# Tuning a nanobody against a Brachionus glutaredoxin domain

The target was a glutaredoxin domain-containing protein from Brachionus.

Target sequence: MGASFNKSEITQNSTTNLYEDFIQKTVNSNKIVVFSKTNCSYCTRAKALLSDLNLEYNTIELDRNEQCPESNCQSLIKSLVYQTRIRTVPQIFINGQLIGGYTDLESMSRDKQKFQEFLNKKN

Starting nanobody, numbered sequentially rather than by an antibody scheme: QVQLAESGGGLVQPGGSLRLSCSASGGYSIINKMGWYRQAPGKQRELVASIKMLFKIKTNYADSVKGRFTISRDNVEKRVYLEMNNLKPEDTAVYYCNAESAFGDYWGQGTQVTVSS

In silico complex, binder last:
């Protein structure tokens, strides 16, 4: 339910998990993190949903090398897929926990009380 | 719907060992943490061990099992294991696999572990 990474972006090799620490620090230092591509329609919909809920979020645009550590989005994508086992964008983290993609966020947000309890949960 | 299947329980003498296994299947919920809880007759369910499923391995153990039990994971197979060594009669309980997700917790049906002399 989102834009798929191509085969070269997810091929496993000796540098597959190079950015585990970067990802972990990023998702633990920011309440909401969306790993995204700028031309992904489900990524746009996820951001719109978060904005409609008056939630601030941080993005990492995986098609903008300058936004990735050492200007290397390809390696960041490999690490992200290695960690989450999700081969698509968006990938959404709240309070350091992986939610999933747009469909998962939409589904979770429909139960406003449960979602608010989750948002207030300490990491 | 995430479904958890436990295996490896049974009857063992004091000082013996067992290895519990739990696998997650079905559903498309993301599992962030897995672990084992146990409940002896007349007692409340208590945490035995837990392990984060994402990023660096981070484990937590109940004091009563530290040094005797080891939790480990296989992220590819979505499985967790509990190696139980030097078992004591007080370890007798039904052991439940637990998985935590953003949508809530999932529980297995439980597997009986009985340690008797």
């Amino acid at each position: 339910m989102g834009a798929s990474f191509n085969k070269s972006e997810i091929t496993q090799n000796s540098t597959t998990n190079l950015y585990e620490d970067f990802i972990q620090k990023t998702v633990n230092s920011n309440k909401i993190v969306v790993f995204s591509k700028t031309n992904c329609s489900y990524c746009t919909r996820a951001k719109a949903l978060l904005s409609d809920l008056n939630l601030e979020y941080n993005t990492i645009e995986l098609d903008r090398n300058e936004q990735c550590p050492e200007s290397n989005c390809q390696s960041l994508i490999k690490s992200l897929v290695y960690q989450t086992r999700i081969r698509t964008v968006p990938q959404i983290f709240i309070n350091g926990q992986l939610i999933g993609g747009y469909t998962d966020l939409e589904s979770m947000s429909r139960d406003k009380q449960k979602f608010q309890e989750f948002l207030n949960k300490k990491n | 719907q995430v479904q958890l299947a436990e295996s490896g329980g049974g009857l063992v003498q004091p000082g013996g060992s067992l290895r519990l296994s739990c696998s997650a299947s079905g559903g498309y919920s993301i599992i962030n943490k897995m672990g084992w809880y146990r409940q002896a007759p007349g007692k409340q369910r208590e945490l035995v061990a837990s392990i984060k499923m994402l990023f660096k391995i981070k484990t937590n153990y109940a004091d009563s099992v530290k040094g005797r039990f080891t939790i480990s994971r296989d992220n590819v197979e979505k499985r967790v294991y509990l190696e139980m060594n030097n078992l004591k009669p007080e370890d007798t309980a039904v052991y439940y696999c637990n998985a935590e997700s953003a949508f809530g917790d999932y529980w297995g049906q439980g597997t009986q572990v009985t340690v008797s002399s």

Every structure and binding effect described here was computed rather than measured.

## The CDR3 loop near the target's Gln97

The first variant carried Ser101Gly, in the nanobody's CDR3 loop, where the serine only grazed the target's Gln97. The mutation was predicted to boost binding, making this the best design so far. Gly101 had no lasting contact with the target, so the gain may have come from extra backbone freedom in the loop.

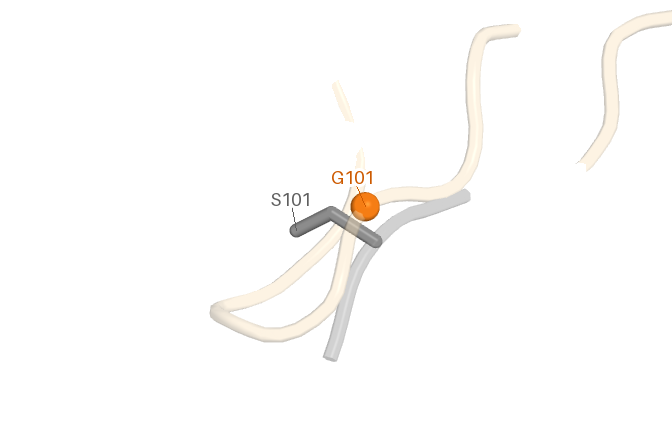
Ser101Gly, with no target residue near enough to draw; close-ups show old side chains in gray, new ones in orange and target residues in blue. The close-ups each come from a single predicted structure, whose polar contacts are dashed; the text goes by what most predictions agree on, which may be fewer bonds.

## CDR1, CDR2 and the surface around the target's Phe93 and Leu98

With Gly101 in place, Phe55Ala removed a CDR2 ring that nestled against the target's Ile23, Gln24, Val27, Gln83 and Phe93. The backbone of Phe55 also hydrogen-bonded to Gln83. Computed binding went down sharply, and the nanobody could no longer be placed reliably. A methyl group probably left most of this largely hydrophobic pocket empty.

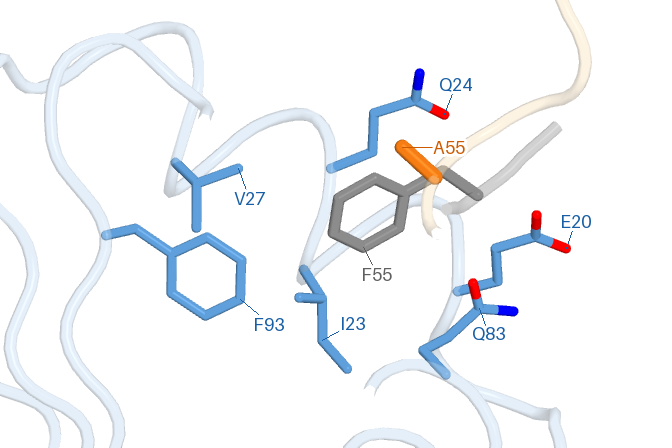
Phe55Ala, overlaid on the earlier pose, with the target's Ile23, Gln24, Val27, Gln83 and Phe93.

In CDR1, Asn32Val replaced an asparagine that lay against the target's Gln97 and hydrogen-bonded to the backbone of its Leu98. This was expected to hurt badly, and no convincing binding mode emerged. Valine's side chain cannot form hydrogen bonds, which may explain the loss.

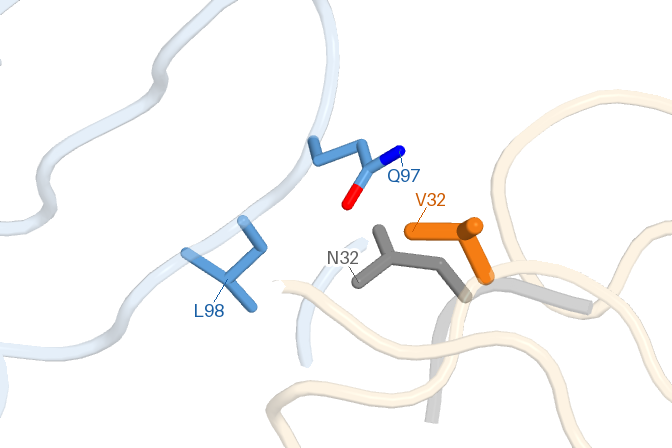
Asn32Val beside the target's Gln97 and Leu98.

Tyr28Phe + Asn32Ser changed the same asparagine along with a CDR1 tyrosine that rested on the target's Ile86. The pair was predicted to diminish binding greatly, leaving the pose uncertain. Serine may be too short to reach the target's backbone, though the two effects could not be separated here.

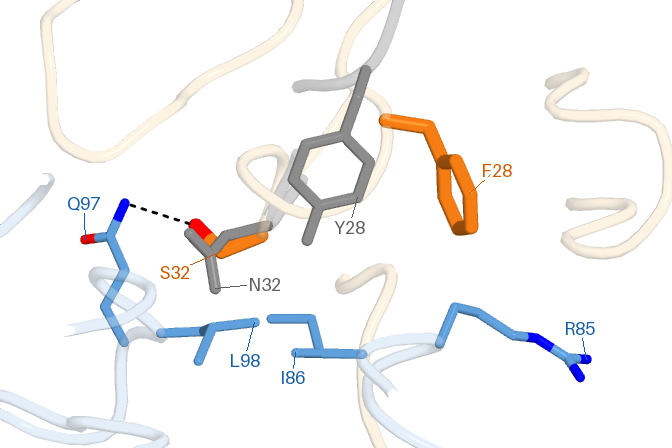
Tyr28Phe + Asn32Ser with the target's Arg85, Ile86, Gln97 and Leu98.

Phe55Ser put a small polar residue where the ring had met the target's Ile23, Val27 and Phe93. Computed binding fell steeply, with no dependable pose. Serine presumably offered those greasy side chains too little to lean on.

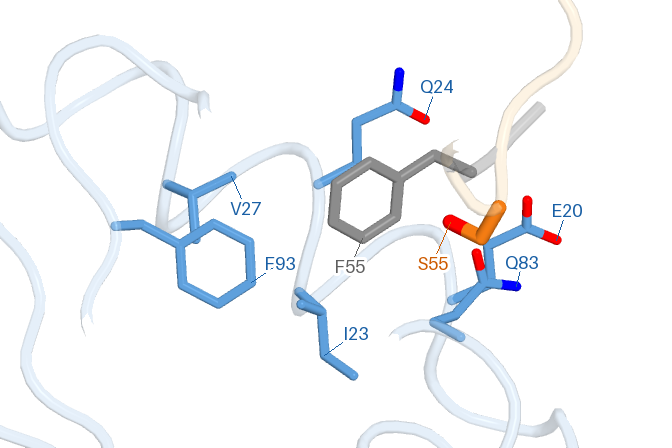
Phe55Ser, overlaid on the earlier pose, with the target's Ile23, Val27, Gln83 and Phe93.

Leu54Gly + Phe103Val altered two loops. Leu54 in CDR2 had touched the target's Leu98, while Phe103 in CDR3 had contacted the target's Met108 and made a backbone hydrogen bond to its Lys114. Together the mutations were expected to hurt severely, and the modelled complex became unreliable. Both removed hydrophobic surface, so either could have been responsible.

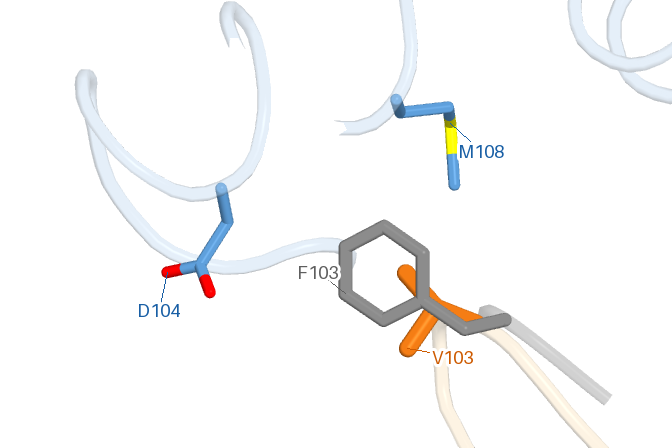
Phe103Val, overlaid on the earlier pose, with the target's Asp104 and Met108.

Leu54Ser changed only the leucine that sat against the target's Leu98. It was predicted to diminish binding strongly, and no clear docking position remained. The likely cost was the loss of a leucine-to-leucine contact, which a short polar group could not replace.

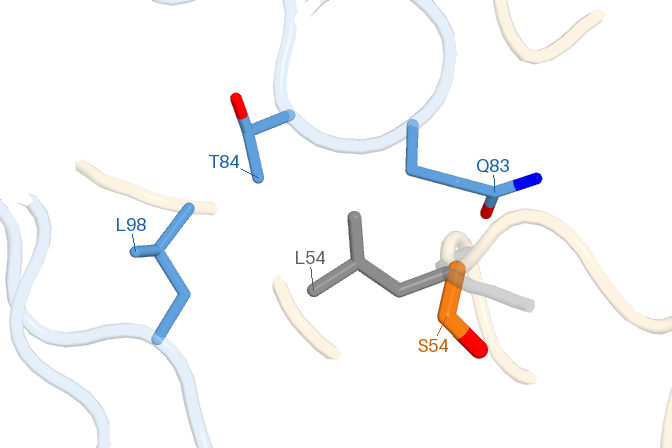
Leu54Ser, overlaid on the earlier pose, with the target's Gln83, Thr84 and Leu98.

Phe55Gln swapped the ring beside the target's Val27 and Phe93 for a flexible amide. Computed binding went far down, and the pose was doubtful. Glutamine has more reach than serine, but burying its polar tip here was probably unfavorable.

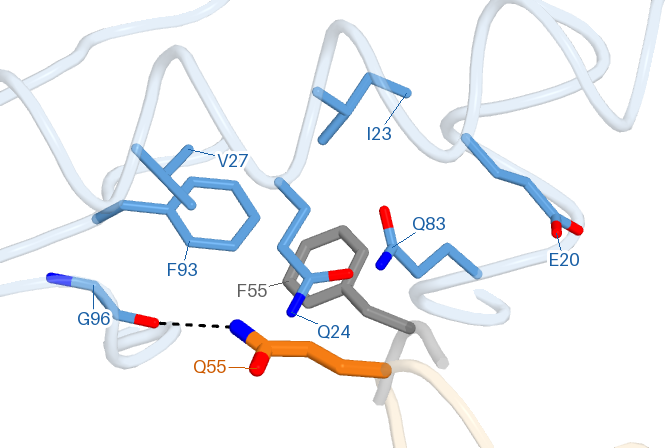
Phe55Gln with the target's Ile23, Val27, Gln83, Phe93 and Gly96.

Phe55Ile offered the same pocket a branched hydrocarbon in place of the ring. It was expected to hurt a great deal and gave no trustworthy pose. Hydrophobicity alone was apparently insufficient without phenylalanine's size or flat shape.

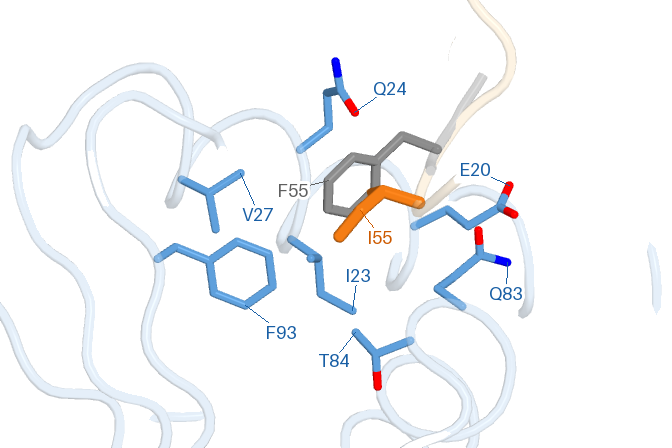
Phe55Ile with the target's Ile23, Val27, Gln83, Thr84 and Phe93.

Asn32Tyr placed a large aromatic residue where the asparagine had met the target's Gln97 and Leu98. Computed binding dropped heavily, and the nanobody's placement was unresolved. Tyrosine can form hydrogen bonds, but its hydroxyl probably lay too far out to reproduce the original one.

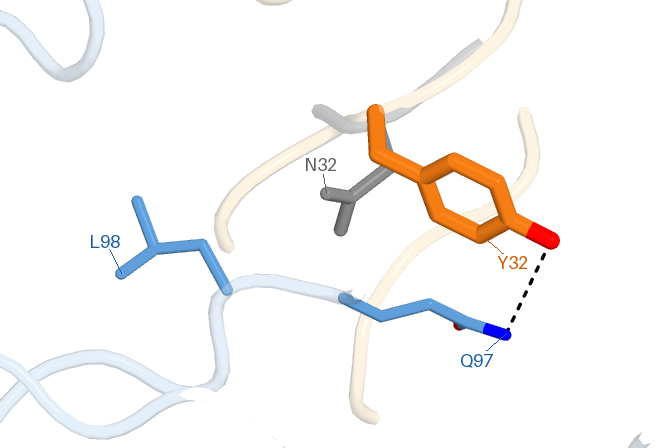
Asn32Tyr beside the target's Gln97 and Leu98.

Leu54Val shortened the side chain touching the target's Leu98 while keeping it nonpolar. This was predicted to diminish binding markedly, with no reliable complex to inspect. Taken with the serine variant, it suggested that this position needed leucine's reach.

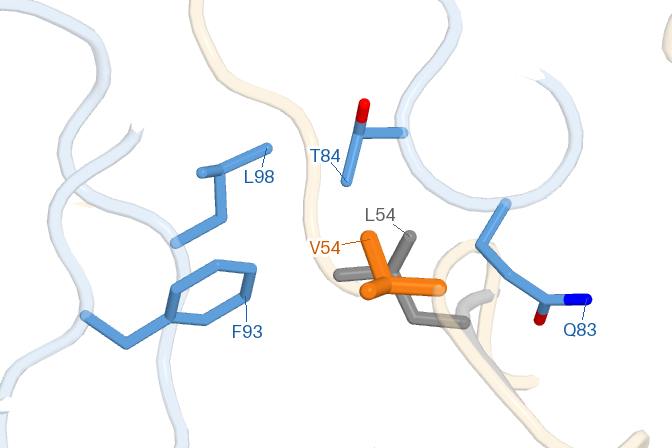
Leu54Val with the target's Gln83, Thr84, Phe93 and Leu98.

## CDR3 and the target's C-terminal helices

Phe103Met replaced the CDR3 residue whose ring lay on the target's Met108 and whose backbone bonded to its Lys114. Computed binding went up, and Met103 joined Gly101 in the best design so far. Methionine kept both interactions, so the contacts alone did not explain the gain. Its flexible chain may have fitted the helical surface more comfortably than a rigid ring.

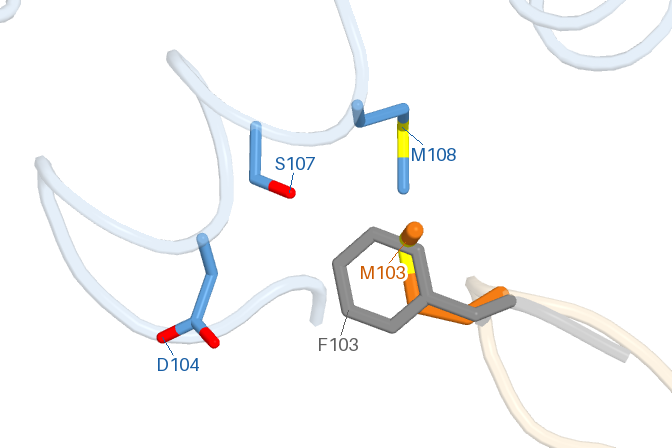
Phe103Met with the target's Asp104, Ser107 and Met108.

## The target's pocket and its neighboring strand

On that new background, Ile30Val + Phe55Leu trimmed two hydrophobic residues. Ile30 in CDR1 had touched the target's Leu98, and Phe55 had filled its usual pocket, here also reaching the target's Glu20. The combination was expected to hurt substantially and yielded no credible pose. Losing the ring would fit the earlier results, although Val30 may have contributed.

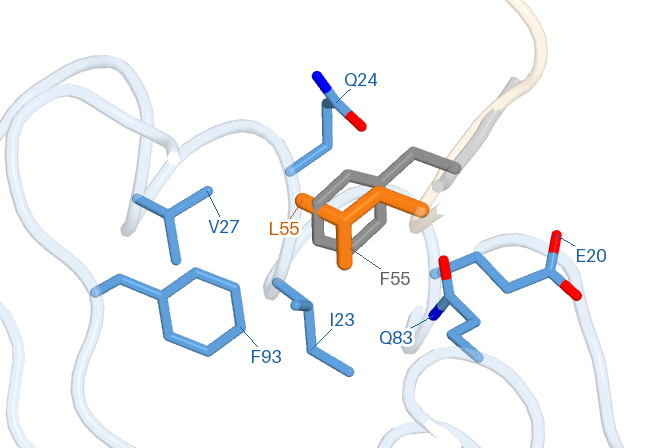
Phe55Leu with the target's Glu20, Ile23, Val27, Gln83 and Phe93.

Phe55Trp enlarged the aromatic group held among the target's Ile23, Val27 and Phe93. Computed binding went down sharply, and the pose became uncertain. Since smaller residues had fared poorly too, the pocket seemed closely matched to a single phenyl ring.

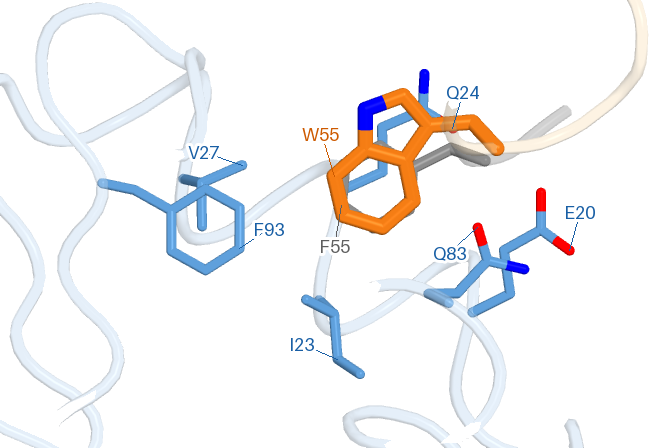
Phe55Trp with the target's Ile23, Gln24, Val27, Gln83 and Phe93.

Asn32Asp kept the shape of the residue bonded to the target's Leu98 backbone but turned its amide into a carboxylate. It was predicted to diminish binding greatly, and no dependable arrangement was found. Aspartate adds a charge and lacks the amide's hydrogen-bond donor, suggesting that the site favored a neutral donor of just the right length.

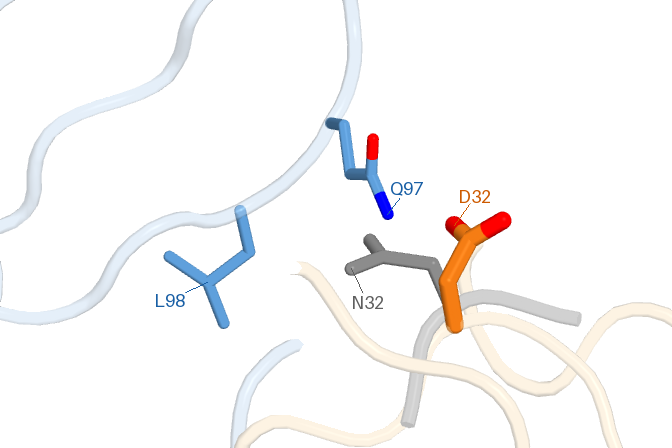
Asn32Asp beside the target's Gln97 and Leu98.

## CDR1 and CDR3 along the target's strand

Ser29Phe + Ala102Gly changed a CDR1 serine with no persistent target contact and a CDR3 alanine that touched the target's Ile99 and Phe118. The pair was predicted to boost binding strongly, and both mutations were carried into the best design so far.

Phe29 also made no lasting contact, while Gly102 traded alanine's packing for a backbone hydrogen bond to the target's Gln97. The nanobody's Met103 lost its backbone bond to the target's Lys114 but gained contact with Phe115 and Phe118 on that helix. Glycine may have let CDR3 settle into a better fit, but neither mutation was tested alone, and an indirect role for Phe29 remained possible.

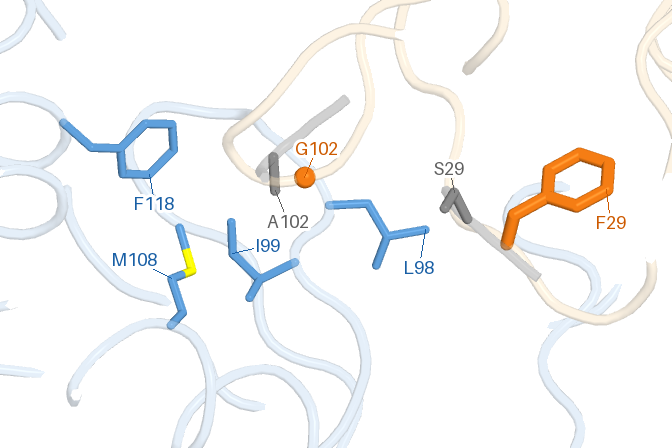
Ser29Phe + Ala102Gly with the target's Leu98, Ile99, Met108 and Phe118.

Ile30Thr + Glu100Ser replaced a CDR1 isoleucine that now lay against the target's Leu98 and Gly100, and a CDR3 glutamate that merely brushed its Gln97. Computed binding fell far below that of the best design so far. Thr30 still touched the target's Leu98 but not its Gly100, and the nanobody's Met103 lost contact with the target's Phe118. Packing seemed to loosen in both loops, though neither mutation could be singled out.

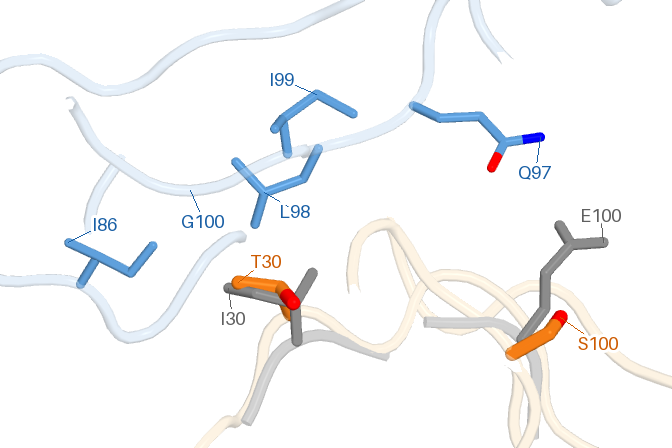
Ile30Thr + Glu100Ser with the target's Ile86, Gln97, Leu98, Ile99 and Gly100.

Tyr28Phe, this time alone, removed the hydroxyl from a CDR1 residue that now only skimmed the target's Ile86, Gly100 and Asp104. It was expected to hurt badly. Phe28 settled against Ile86, so the contacts offered no clear explanation. The hydroxyl may have supported the loop's shape or a fleeting polar interaction.

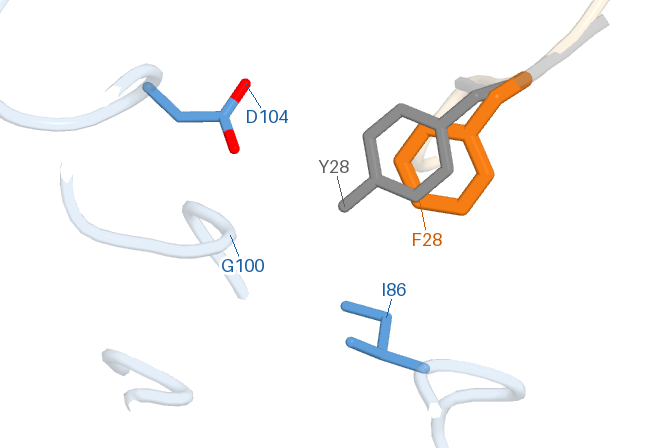
Tyr28Phe with the target's Ile86, Gly100 and Asp104.

## The whole interface

The best design overall carried Ser29Phe + Ser101Gly + Ala102Gly + Phe103Met. Its predicted binding was far better than that of the starting nanobody, and its interface was modelled with confidence.

Final sequence: QVQLAESGGGLVQPGGSLRLSCSASGGYFIINKMGWYRQAPGKQRELVASIKMLFKIKTNYADSVKGRFTISRDNVEKRVYLEMNNLKPEDTAVYYCNAEGGMGDYWGQGTQVTVSS

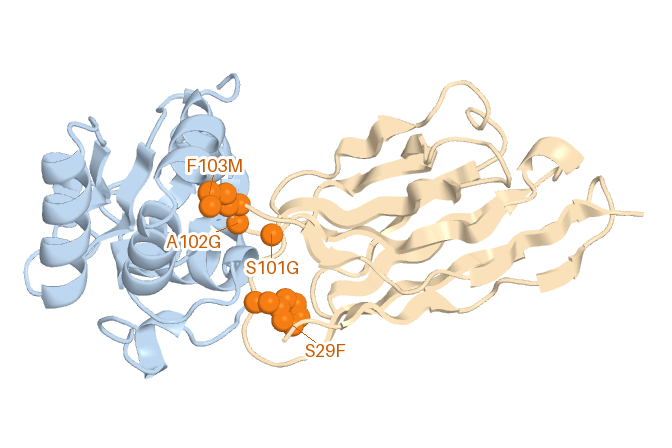
The final complex, with the target in pale blue, the nanobody in pale orange and the side chains that differ from the start as orange spheres.

The predictions favored keeping three nanobody anchors. Phe55 filled the pocket formed by the target's Glu20, Ile23, Gln24, Val27, Gln83 and Phe93, with backbone hydrogen bonds from Phe55 to Gln83 and from the neighboring Lys56 to Glu20. Asn32 supplied a neutral amide that bonded to the backbone of the target's Leu98, and Leu54 provided a nonpolar side chain long enough to rest on that same residue.

The room for predicted improvement lay mainly in CDR3. The favored loop had glycines at 101 and 102, the latter introduced together with Phe29, and a flexible, hydrophobic Met103 against the target's Met108, Lys114, Phe115 and Phe118.

The predictions argued against making the nanobody's Phe55 smaller, larger or polar, exchanging the amide of Asn32, shortening Leu54 or stripping the hydroxyl from Tyr28. They also leaned toward keeping the hydrophobic Ile30, although it was only ever changed alongside another residue.